The target is a DUF5071 domain-containing protein from Gammaproteobacteria.

Target sequence: MEEAQTAAPQKAGICWIQEAQWPRLLDIAEDHDLLESTWEEWRAKTEEMIEVFATRQIFIDRVEVDVEELLAWCNEKGKPVNASSRAEYVTAKMMAQKALPSAD

Starting nanobody, numbered sequentially along the chain: EVQLVESGGGLVQPGGSLRLSCAASGSIDRINAAAWYRQAPGKGRELVAGIDSDGDTNYADSVKGRFTISRDNAKNTLYLQMNSLRPEDTAVYYCAFFFRLSSTDVSLIYWGQGTLVTVSS

The predicted pose of the binder on its target:
Amino acid sequence: MEEAQTAAPQKAGICWIQEAQWPRLLDIAEDHDLLESTWEEWRAKTEEMIEVFATRQIFIDRVEVDVEELLAWCNEKGKPVNASSRAEYVTAKMMAQKALPSAD
Amino acid sequence: EVQLVESGGGLVQPGGSLRLSCAASGSIDRINAAAWYRQAPGKGRELVAGIDSDGDTNYADSVKGRFTISRDNAKNTLYLQMNSLRPEDTAVYYCAFFFRLSSTDVSLIYWGQGTLVTVSS
């Protein structure tokens, strides 16, 4: 059967930074001007976004990221730390997760 | 909306080869990575091979040297060349594409429906 498979995203991940590391992220990120100045502001906005996406059946996991590991990964790839590279890093971590659930 | 079409599964004898394909359609110019997973009966889904946007690959230890992942970016098609197949490779194989959502740092996962590979005499 070669009917096109319906592929709807049911899972997603976002780069989740612990409060203690927020100042370090702002220090290394090239997009620091686009990031919230406090972790609490970022957390609140991000959790609201997660809830909005859940109403659209897109379930965003909080993928914990160590800021120094992120920086090292970006340096090895020759990339600045920004939203694009954070999404790429989150992708790498999600891909390595053993128990990714089925899309159905 | 993204649609995935998997093909290439089937029955093959031990030592044989198969090539799986997974074609993605829709607006997919934001692909961060693609991967093949497999799930044997009664087991969890496991990563077989992945390829990221830079072309860097990784493989499960159980398939290194036997399987090769590749991607044709012009056709948005993911391939898995499976050589020296063993009965332990019997599973439903799933492709997965990882997309960046707009300009955010969110990564979305799109799954295929799966294709059965049976390695048996």
């Amino acid at each position: 059967m070669e009917e096109a498979q319906t592929a709807a995203p049911q899972k997603a991940g976002i780069c989740w930074i612990q409060e203690a590391q927020w100042p370090r992220l702002l220090d290394i990120a090239e997009d620091h001007d686009l990031l919230e100045s406090t972790w609490e502001e970022w957390r609140a906005k991000t959790e609201e976004m997660i809830e909005v996406f859940a109403t659209r059946q897109i379930f965003i996991d909080r993928v914990e990221v160590d800021v120094e590991e992120l920086l090292a990964w970006c340096n090895e790839k020759g990339k600045p730390v920004n939203a694009s590279s954070r999404a790429e890093y989150v992708t790498a971590k999600m891909m390595a997760q053993k128990a990714l659930p089925s899309a159905d | 909306e993204v649609q995935l079409v998997e093909s290439g599964g089937g029955l093959v004898q031990p030592g044989g080869s198969l090539r799986l394909s997974c074609a993605a359609s829709g607006s997919i110019d934001r692909i961060n990575a693609a991967a093949w997973y497999r799930q044997a009966p009664g087991k969890g889904r496991e990563l077989v091979a992945g390829i990221d946007s830079d072309g860097d690959t990784n493989y499960a230890d159980s398939v290194k040297g036997r399987f090769t992942i590749s991607r044709d970016n012009a056709k948005n098609t993911l391939y898995l060349q499976m050589n020296s197949l063993r009965p332990e490779d019997t599973a439903v194989y799933y492709c997965a594409f990882f997309f960046r959502l707009s300009s955010t740092d969110v990564s979305l996962i799109y799954w295929g429906q799966g294709t059965l590979v049976t390695v048996s005499s």

Every structure here, and every gain, loss or tie in binding, is computed rather than measured.

Were the binder to take on I109E, the predicted result would be better binding. Ile109, in CDR3, hydrogen-bonds through its backbone to target Lys11 and rests against Lys11 and Met94. Glutamate keeps all this, adds a backbone hydrogen bond to Gln10 and forms a salt bridge with target Lys98, a likely source of the gain. Framework residues Tyr37 and Arg45 also engage Lys98. This variant becomes the working design.

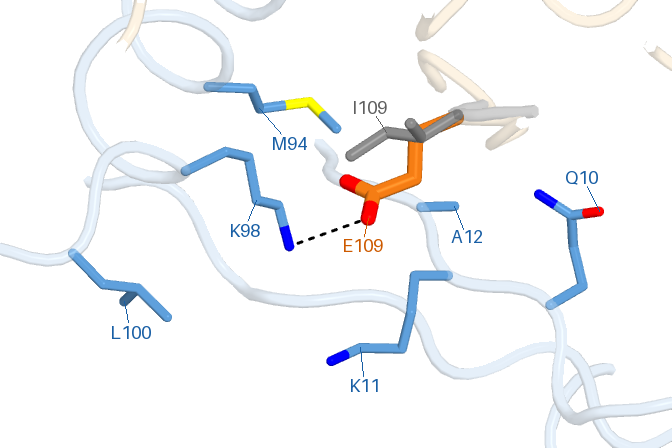
I109E beside target Lys11, Met94 and Lys98, with the old side chain gray, the new one orange and target residues blue. In every panel, a dashed line is a polar contact in that particular model; the text goes by what most predictions agree on, which may be fewer bonds.

With A34P, S53P and T104S in place, the binder is expected to bind far worse. The original residues only graze the target, and the variant has no reliable docked model, so contacts cannot explain the loss. Prolines restrict the backbone and may distort CDR1 and CDR2.

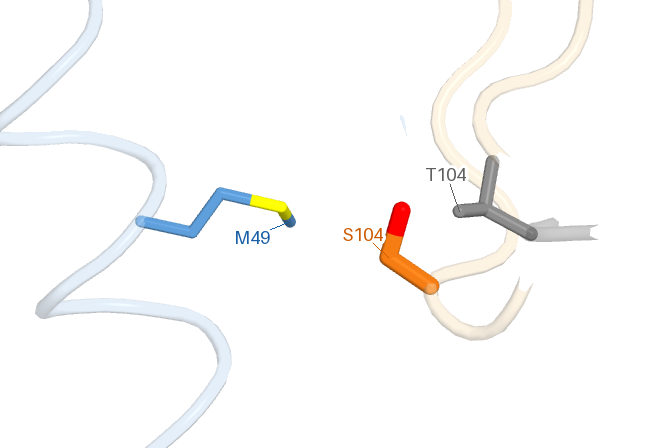
T104S near target Met49.

The modelled grip of the N32E, D105Y and E109D variant is looser than before. In CDR1, Glu32 gives up a hydrogen bond to target Thr91 and brings negative charge near target Glu88. Tyr105 loses the salt bridge to target Arg86. The shorter Asp109 still pairs with Lys98 but leaves Lys11 and Met94. Any of these could contribute.

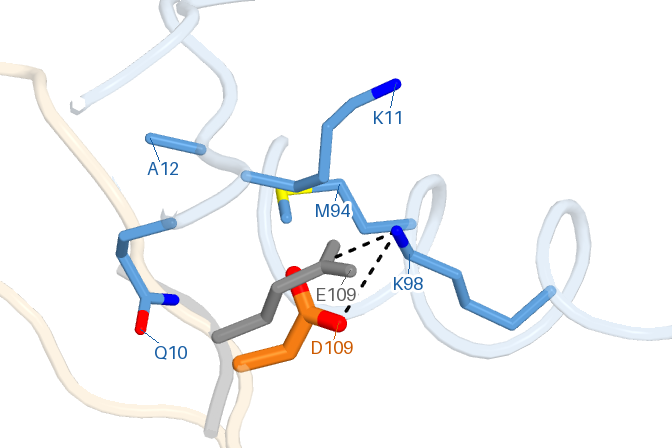
E109D with target Lys11, Met94 and Lys98.

Introduced into the working design, S103P produces a predicted loss in binding. Ser103 only brushes target Ala83, and proline makes no lasting contact. Binder Glu109 loses its hydrogen bond to target Gln10, so the effect may come through a change in the shape of CDR3.

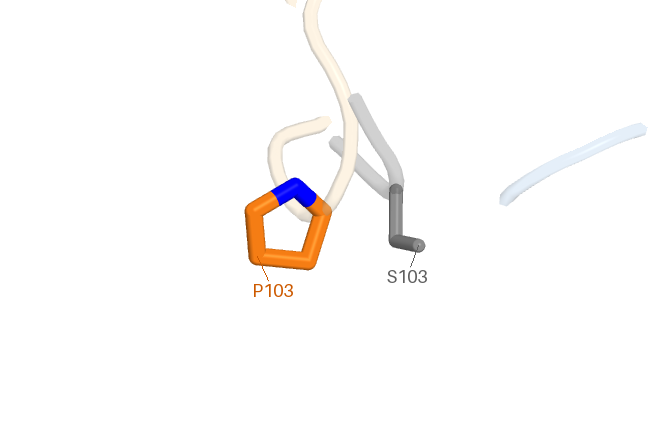
S103P, with no target residue close enough to draw.

For the G50A, S53T and S107G variant, computed binding deteriorates sharply. In CDR2, Ala50 gains contact with target Met95, while Thr53 stays peripheral. Gly107 retains the backbone pairing with target Gly13 but has no side chain to hydrogen-bond with Thr91 or cover Met94, which may account for part of the loss.

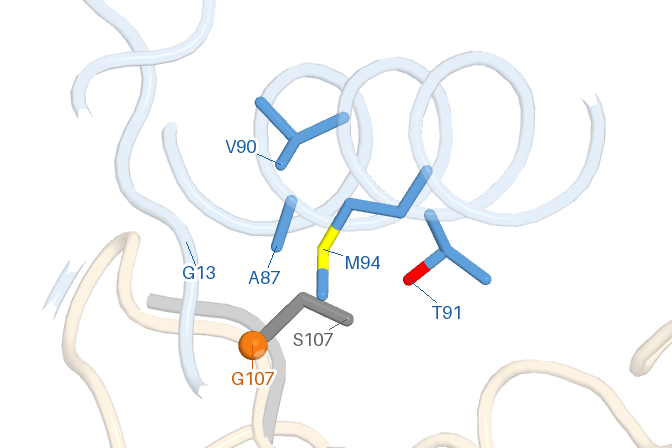
S107G near target Gly13, Thr91 and Met94.

Adopting F98H, D105E and E109D would bring a large predicted loss of binding. Binder Phe98, in CDR3, lies on the target helix at Thr91, Met94 and Met95, and the more polar histidine misses Met94. Glu105 preserves the Arg86 salt bridge, but Asp109 loses the one to Lys98. Weaker hold on this helix is a plausible cause.

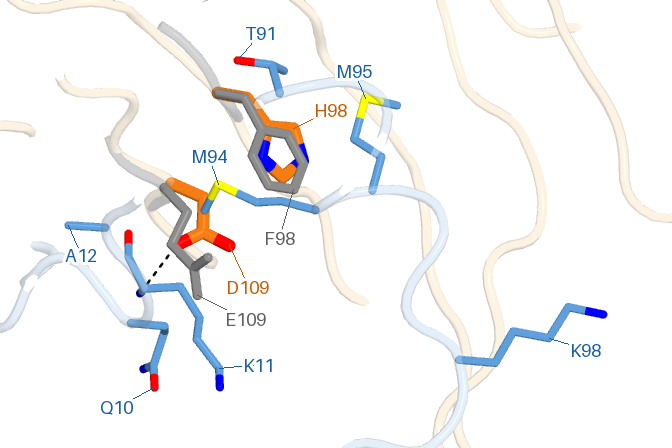
E109D and F98H with target Lys11, Met94, Met95 and Lys98.

Carrying D52E, T104F and E109W, the binder is predicted to bind much worse. Glu52 keeps the salt bridge to target Lys77, and Phe104 finds target Met49 and Phe53. Trp109 reaches target Leu100 but cannot pair with Lys98, which binder Tyr37 and Arg45 also release. The added hydrophobic contact apparently does not compensate.

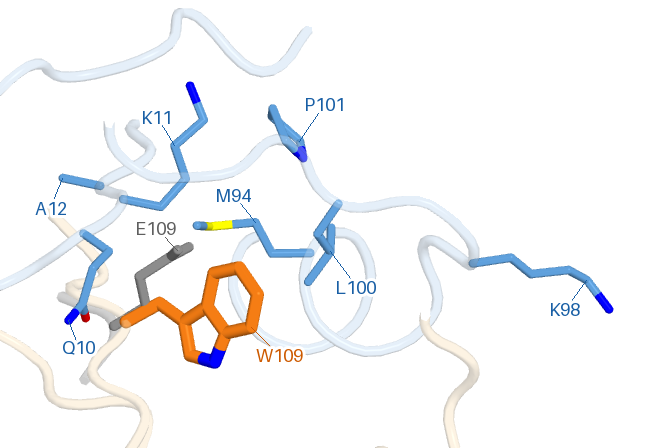
E109W among target Lys11, Met94, Lys98 and Leu100.

The S102R, S107V and L108F variant has a tighter predicted grip. Position 102 makes no stable contact before or after. Val107 keeps the Gly13 backbone pairing and Met94 contact, trading the Thr91 hydrogen bond for contact with target Ala87. Phe108 settles against target Gln10, Ala12 and Ile58, which leucine only skims. Better nonpolar fit may explain the gain, though no mutation is isolated. All three join the working design.

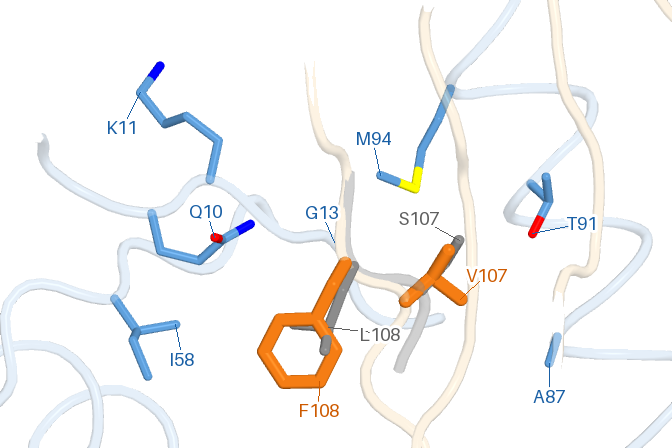
S107V and L108F with target Gln10, Gly13, Ile58, Ala87 and Met94.

Together, G26L, N32S and V106D produce a steep loss in modelled binding. Position 26 stays clear of the target, and Ser32 still hydrogen-bonds to Thr91, though with less close contact. Val106 sits against target Met49 and Ile60, whereas aspartate hardly engages. A charge is probably unwelcome in this hydrophobic patch.

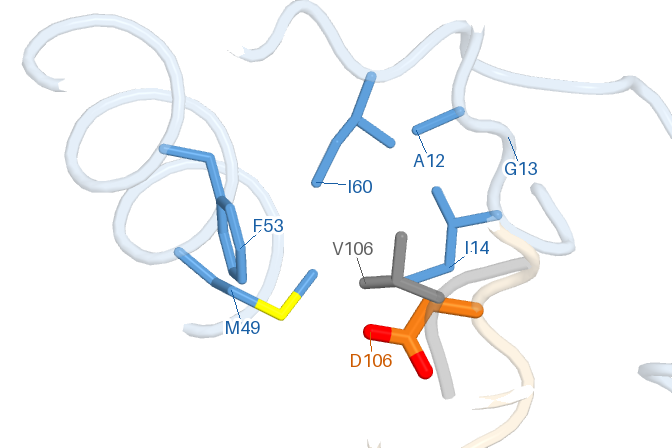
V106D facing target Ile14, Met49, Phe53 and Ile60.

For the V107Q variant, predicted binding falls a long way. Glutamine keeps valine's contacts, reaches target Val90 and hydrogen-bonds to Thr91, so the contacts alone do not explain the result. A long polar side chain may fit poorly between the target's strand and helix.

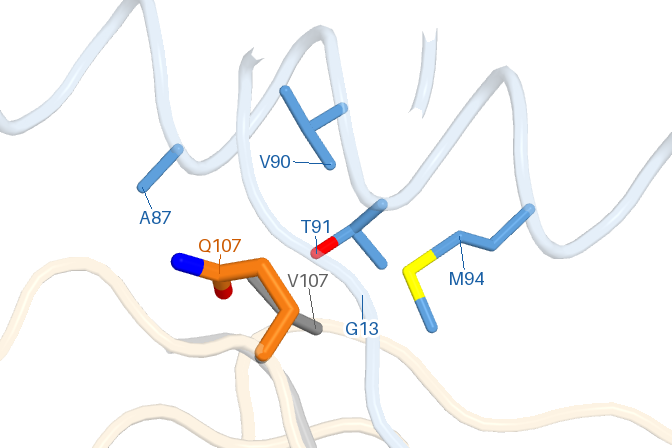
V107Q beside target Gly13, Val90, Thr91 and Met94.

Were the binder to acquire R30Y, A34L and F98Q, the expected result would be much weaker binding. Tyr30 forfeits arginine's salt bridge to target Glu88 and hydrogen bond to Ser84. Leu34 makes no lasting contact, and Gln98 loses target Met94. Binder Tyr37 and Arg45 also lose their hydrogen bonds to the target backbone, suggesting a poorer seat on the helix.

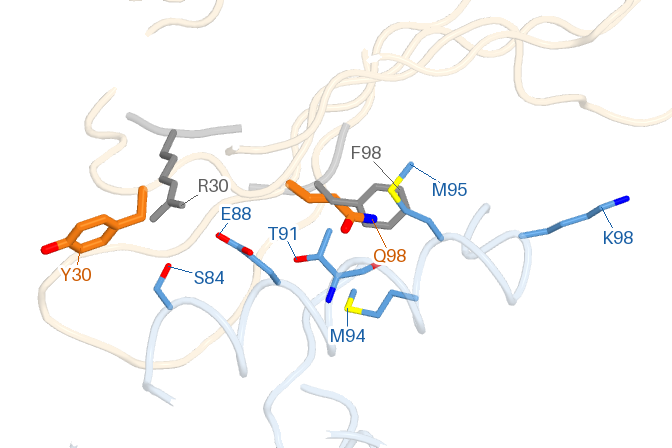
F98Q and R30Y with target Ser84, Glu88, Met94 and Met95.

With N58E, F99I and D105G, the binder is modelled as binding better. Binder Glu58 only brushes target Met95, position 99 stays out of contact, and Gly105 gives up most of aspartate's contact with target Ile14. Binder Ala35 regains Met95, but the contacts offer little explanation. Glycine may let CDR3 relax, or remove a charge from beside a nonpolar residue. These mutations are carried into the working design.

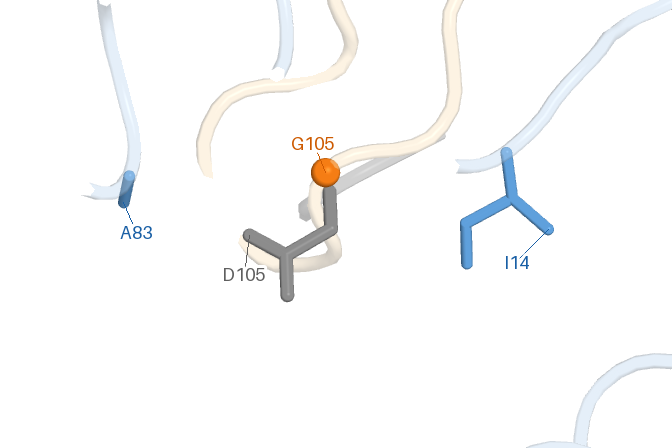
D105G near target Ile14 and Ala83.

The F98Y variant's computed grip is looser. Tyrosine still covers target Thr91, Met94 and Met95, but drops the contact with Lys98 that phenylalanine makes in the working design. Binder Arg45 and Glu109 also lose contacts with that lysine, so the extra hydroxyl may disturb the cluster around it.

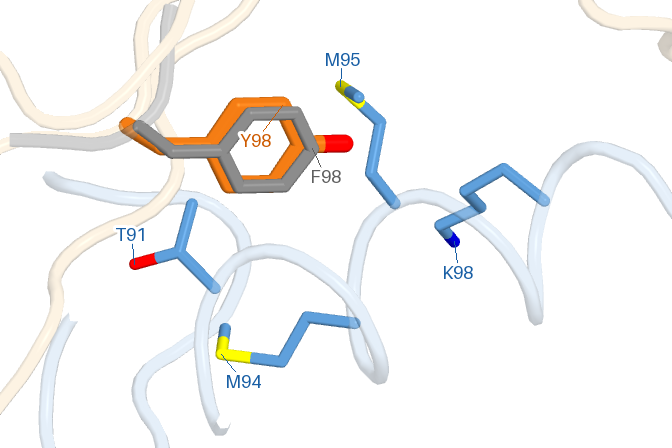
F98Y against target Thr91, Met94, Met95 and Lys98.

In the working design, F98L causes a large predicted loss of binding. Leucine likewise keeps Thr91, Met94 and Met95 but misses target Lys98, and binder Ala35 leaves Met95. Hydrophobicity alone seems insufficient, and the site appears to suit phenylalanine's flat, nonpolar ring.

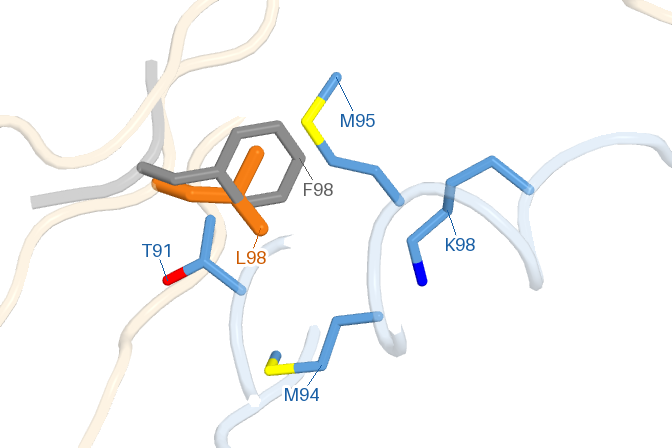
F98L against target Thr91, Met94, Met95 and Lys98.

For the D54S, G105K and E109V variant, binding is expected to deteriorate. Ser54 loses salt bridges to target Lys77 and Lys79, and Val109 loses the one to Lys98. Lys105 gains contact with target Ile14 and Met49 and a hydrogen bond to Thr46. The binder shifts position, and the lost charge pairs probably outweigh the gains.

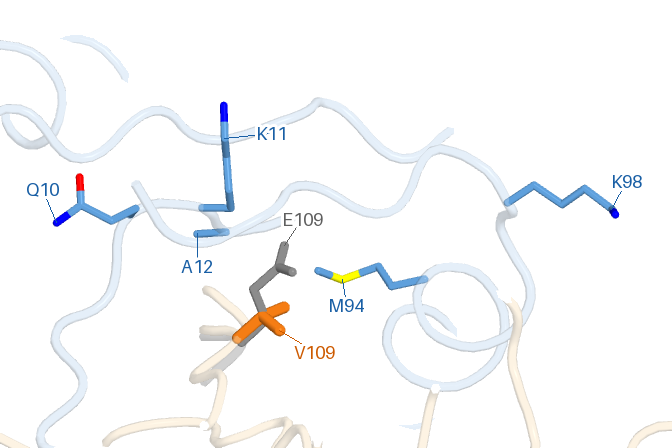
E109V near target Lys11, Met94 and Lys98.

Taking on A35W, T104Y and V107W would leave predicted binding far weaker. Trp35 extends from target Met95 to Lys98, Tyr104 stays on Met49, and Trp107 adds Ala12 and Val90. However, the binder moves, and its Asn32, Tyr37 and Arg45 lose hydrogen bonds to the target backbone. The bulky rings may be crowding the interface.

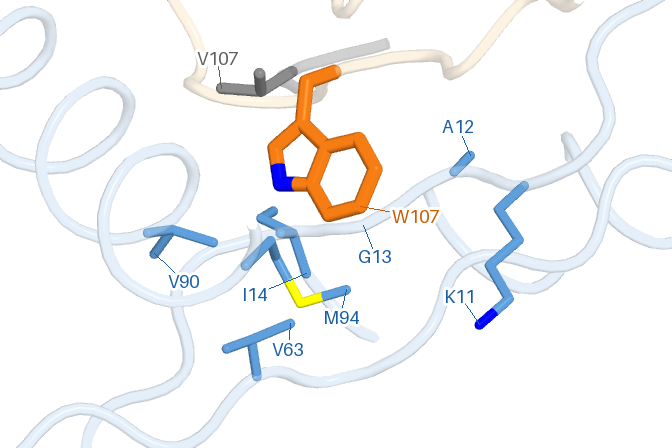
V107W among target Ala12, Gly13, Val90 and Met94.

With N32W, T104I and F108S in place, the binder is predicted to bind about the same. Trp32 exchanges hydrogen bonds for broad contact with target Ser84, Ala87, Glu88 and Thr91. Ile104 leaves Met49, and Ser108 largely withdraws from Ala12 and Ile58. Gains and losses may cancel, and the working design is unchanged.

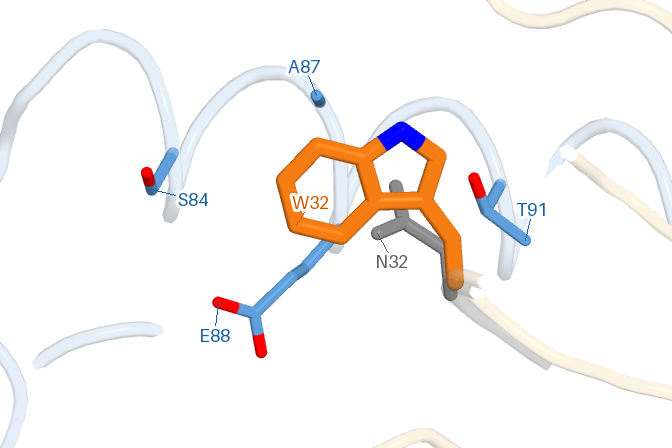
N32W over target Ser84, Ala87, Glu88 and Thr91.

The N32D, G105F and E109M variant's predicted grip is looser than before. Asp32 holds target Thr91 but loses the hydrogen bond to the Ala87 backbone. Phe105 lies against target Ala83, Ser84 and Ala87, and the binder shifts. Neutral Met109 keeps the strand pairing but releases Lys98, as do binder Tyr37 and Arg45, which may again be costly.

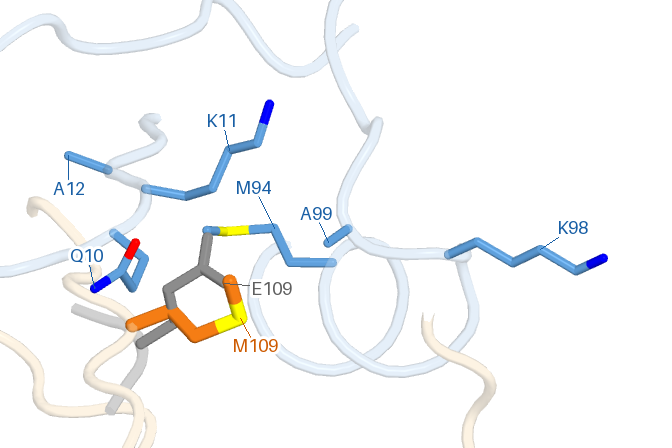
E109M near target Gln10, Lys11 and Lys98.

Added to the working design, D56N, L101F and V107A produce a large computed loss in binding. Asn56 loses the salt bridge to target Lys77, while Phe101 simply preserves leucine's contact with target Phe53. Ala107 keeps the Gly13 pairing but is too short to reach Met94. Both the lost charge and the lost bulk could matter.

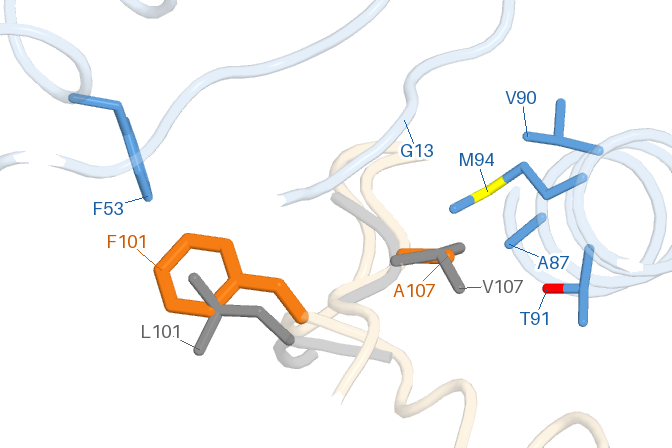
V107A and L101F with target Gly13, Phe53 and Met94.

The best design overall carries N58E, F99I, S102R, D105G, S107V, L108F and I109E, and is predicted to bind far better than the starting nanobody.

Final sequence: EVQLVESGGGLVQPGGSLRLSCAASGSIDRINAAAWYRQAPGKGRELVAGIDSDGDTEYADSVKGRFTISRDNAKNTLYLQMNSLRPEDTAVYYCAFFIRLRSTGVVFEYWGQGTLVTVSS

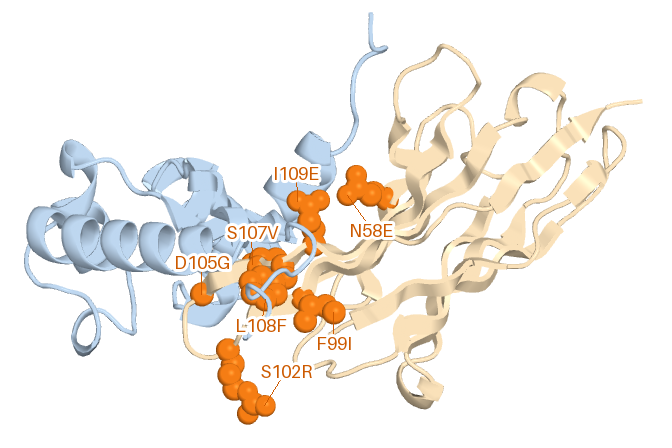
The final complex, with the target pale blue, the binder pale orange and side chains that differ from the start as orange spheres.

The predictions favor a CDR3 that pairs its backbone with the target strand from Gln10 to Gly13 while covering the helix from Thr91 to Lys98. The best-supported choices, each tested by single mutations, are Glu109 to pair with target Lys98, Phe98 over target Met94 and Met95, and a compact Val107 beside Met94. Evidence from combined mutations also favors a nonpolar residue at 106 against target Met49 and Ile60, and acidic CDR2 residues facing target Lys77 and Lys79. Phe108 fits target Ala12 and Ile58, although a variant without it holds level.

The predictions argue against proline at binder position 103, glutamine at 107 and even conservative replacements of Phe98. Less directly, they discourage very small or bulky residues at 107, charge at 106, and any shortening or neutralizing of Glu109. Extra contacts alone are a poor guide, especially when they come at the expense of those around target Lys98.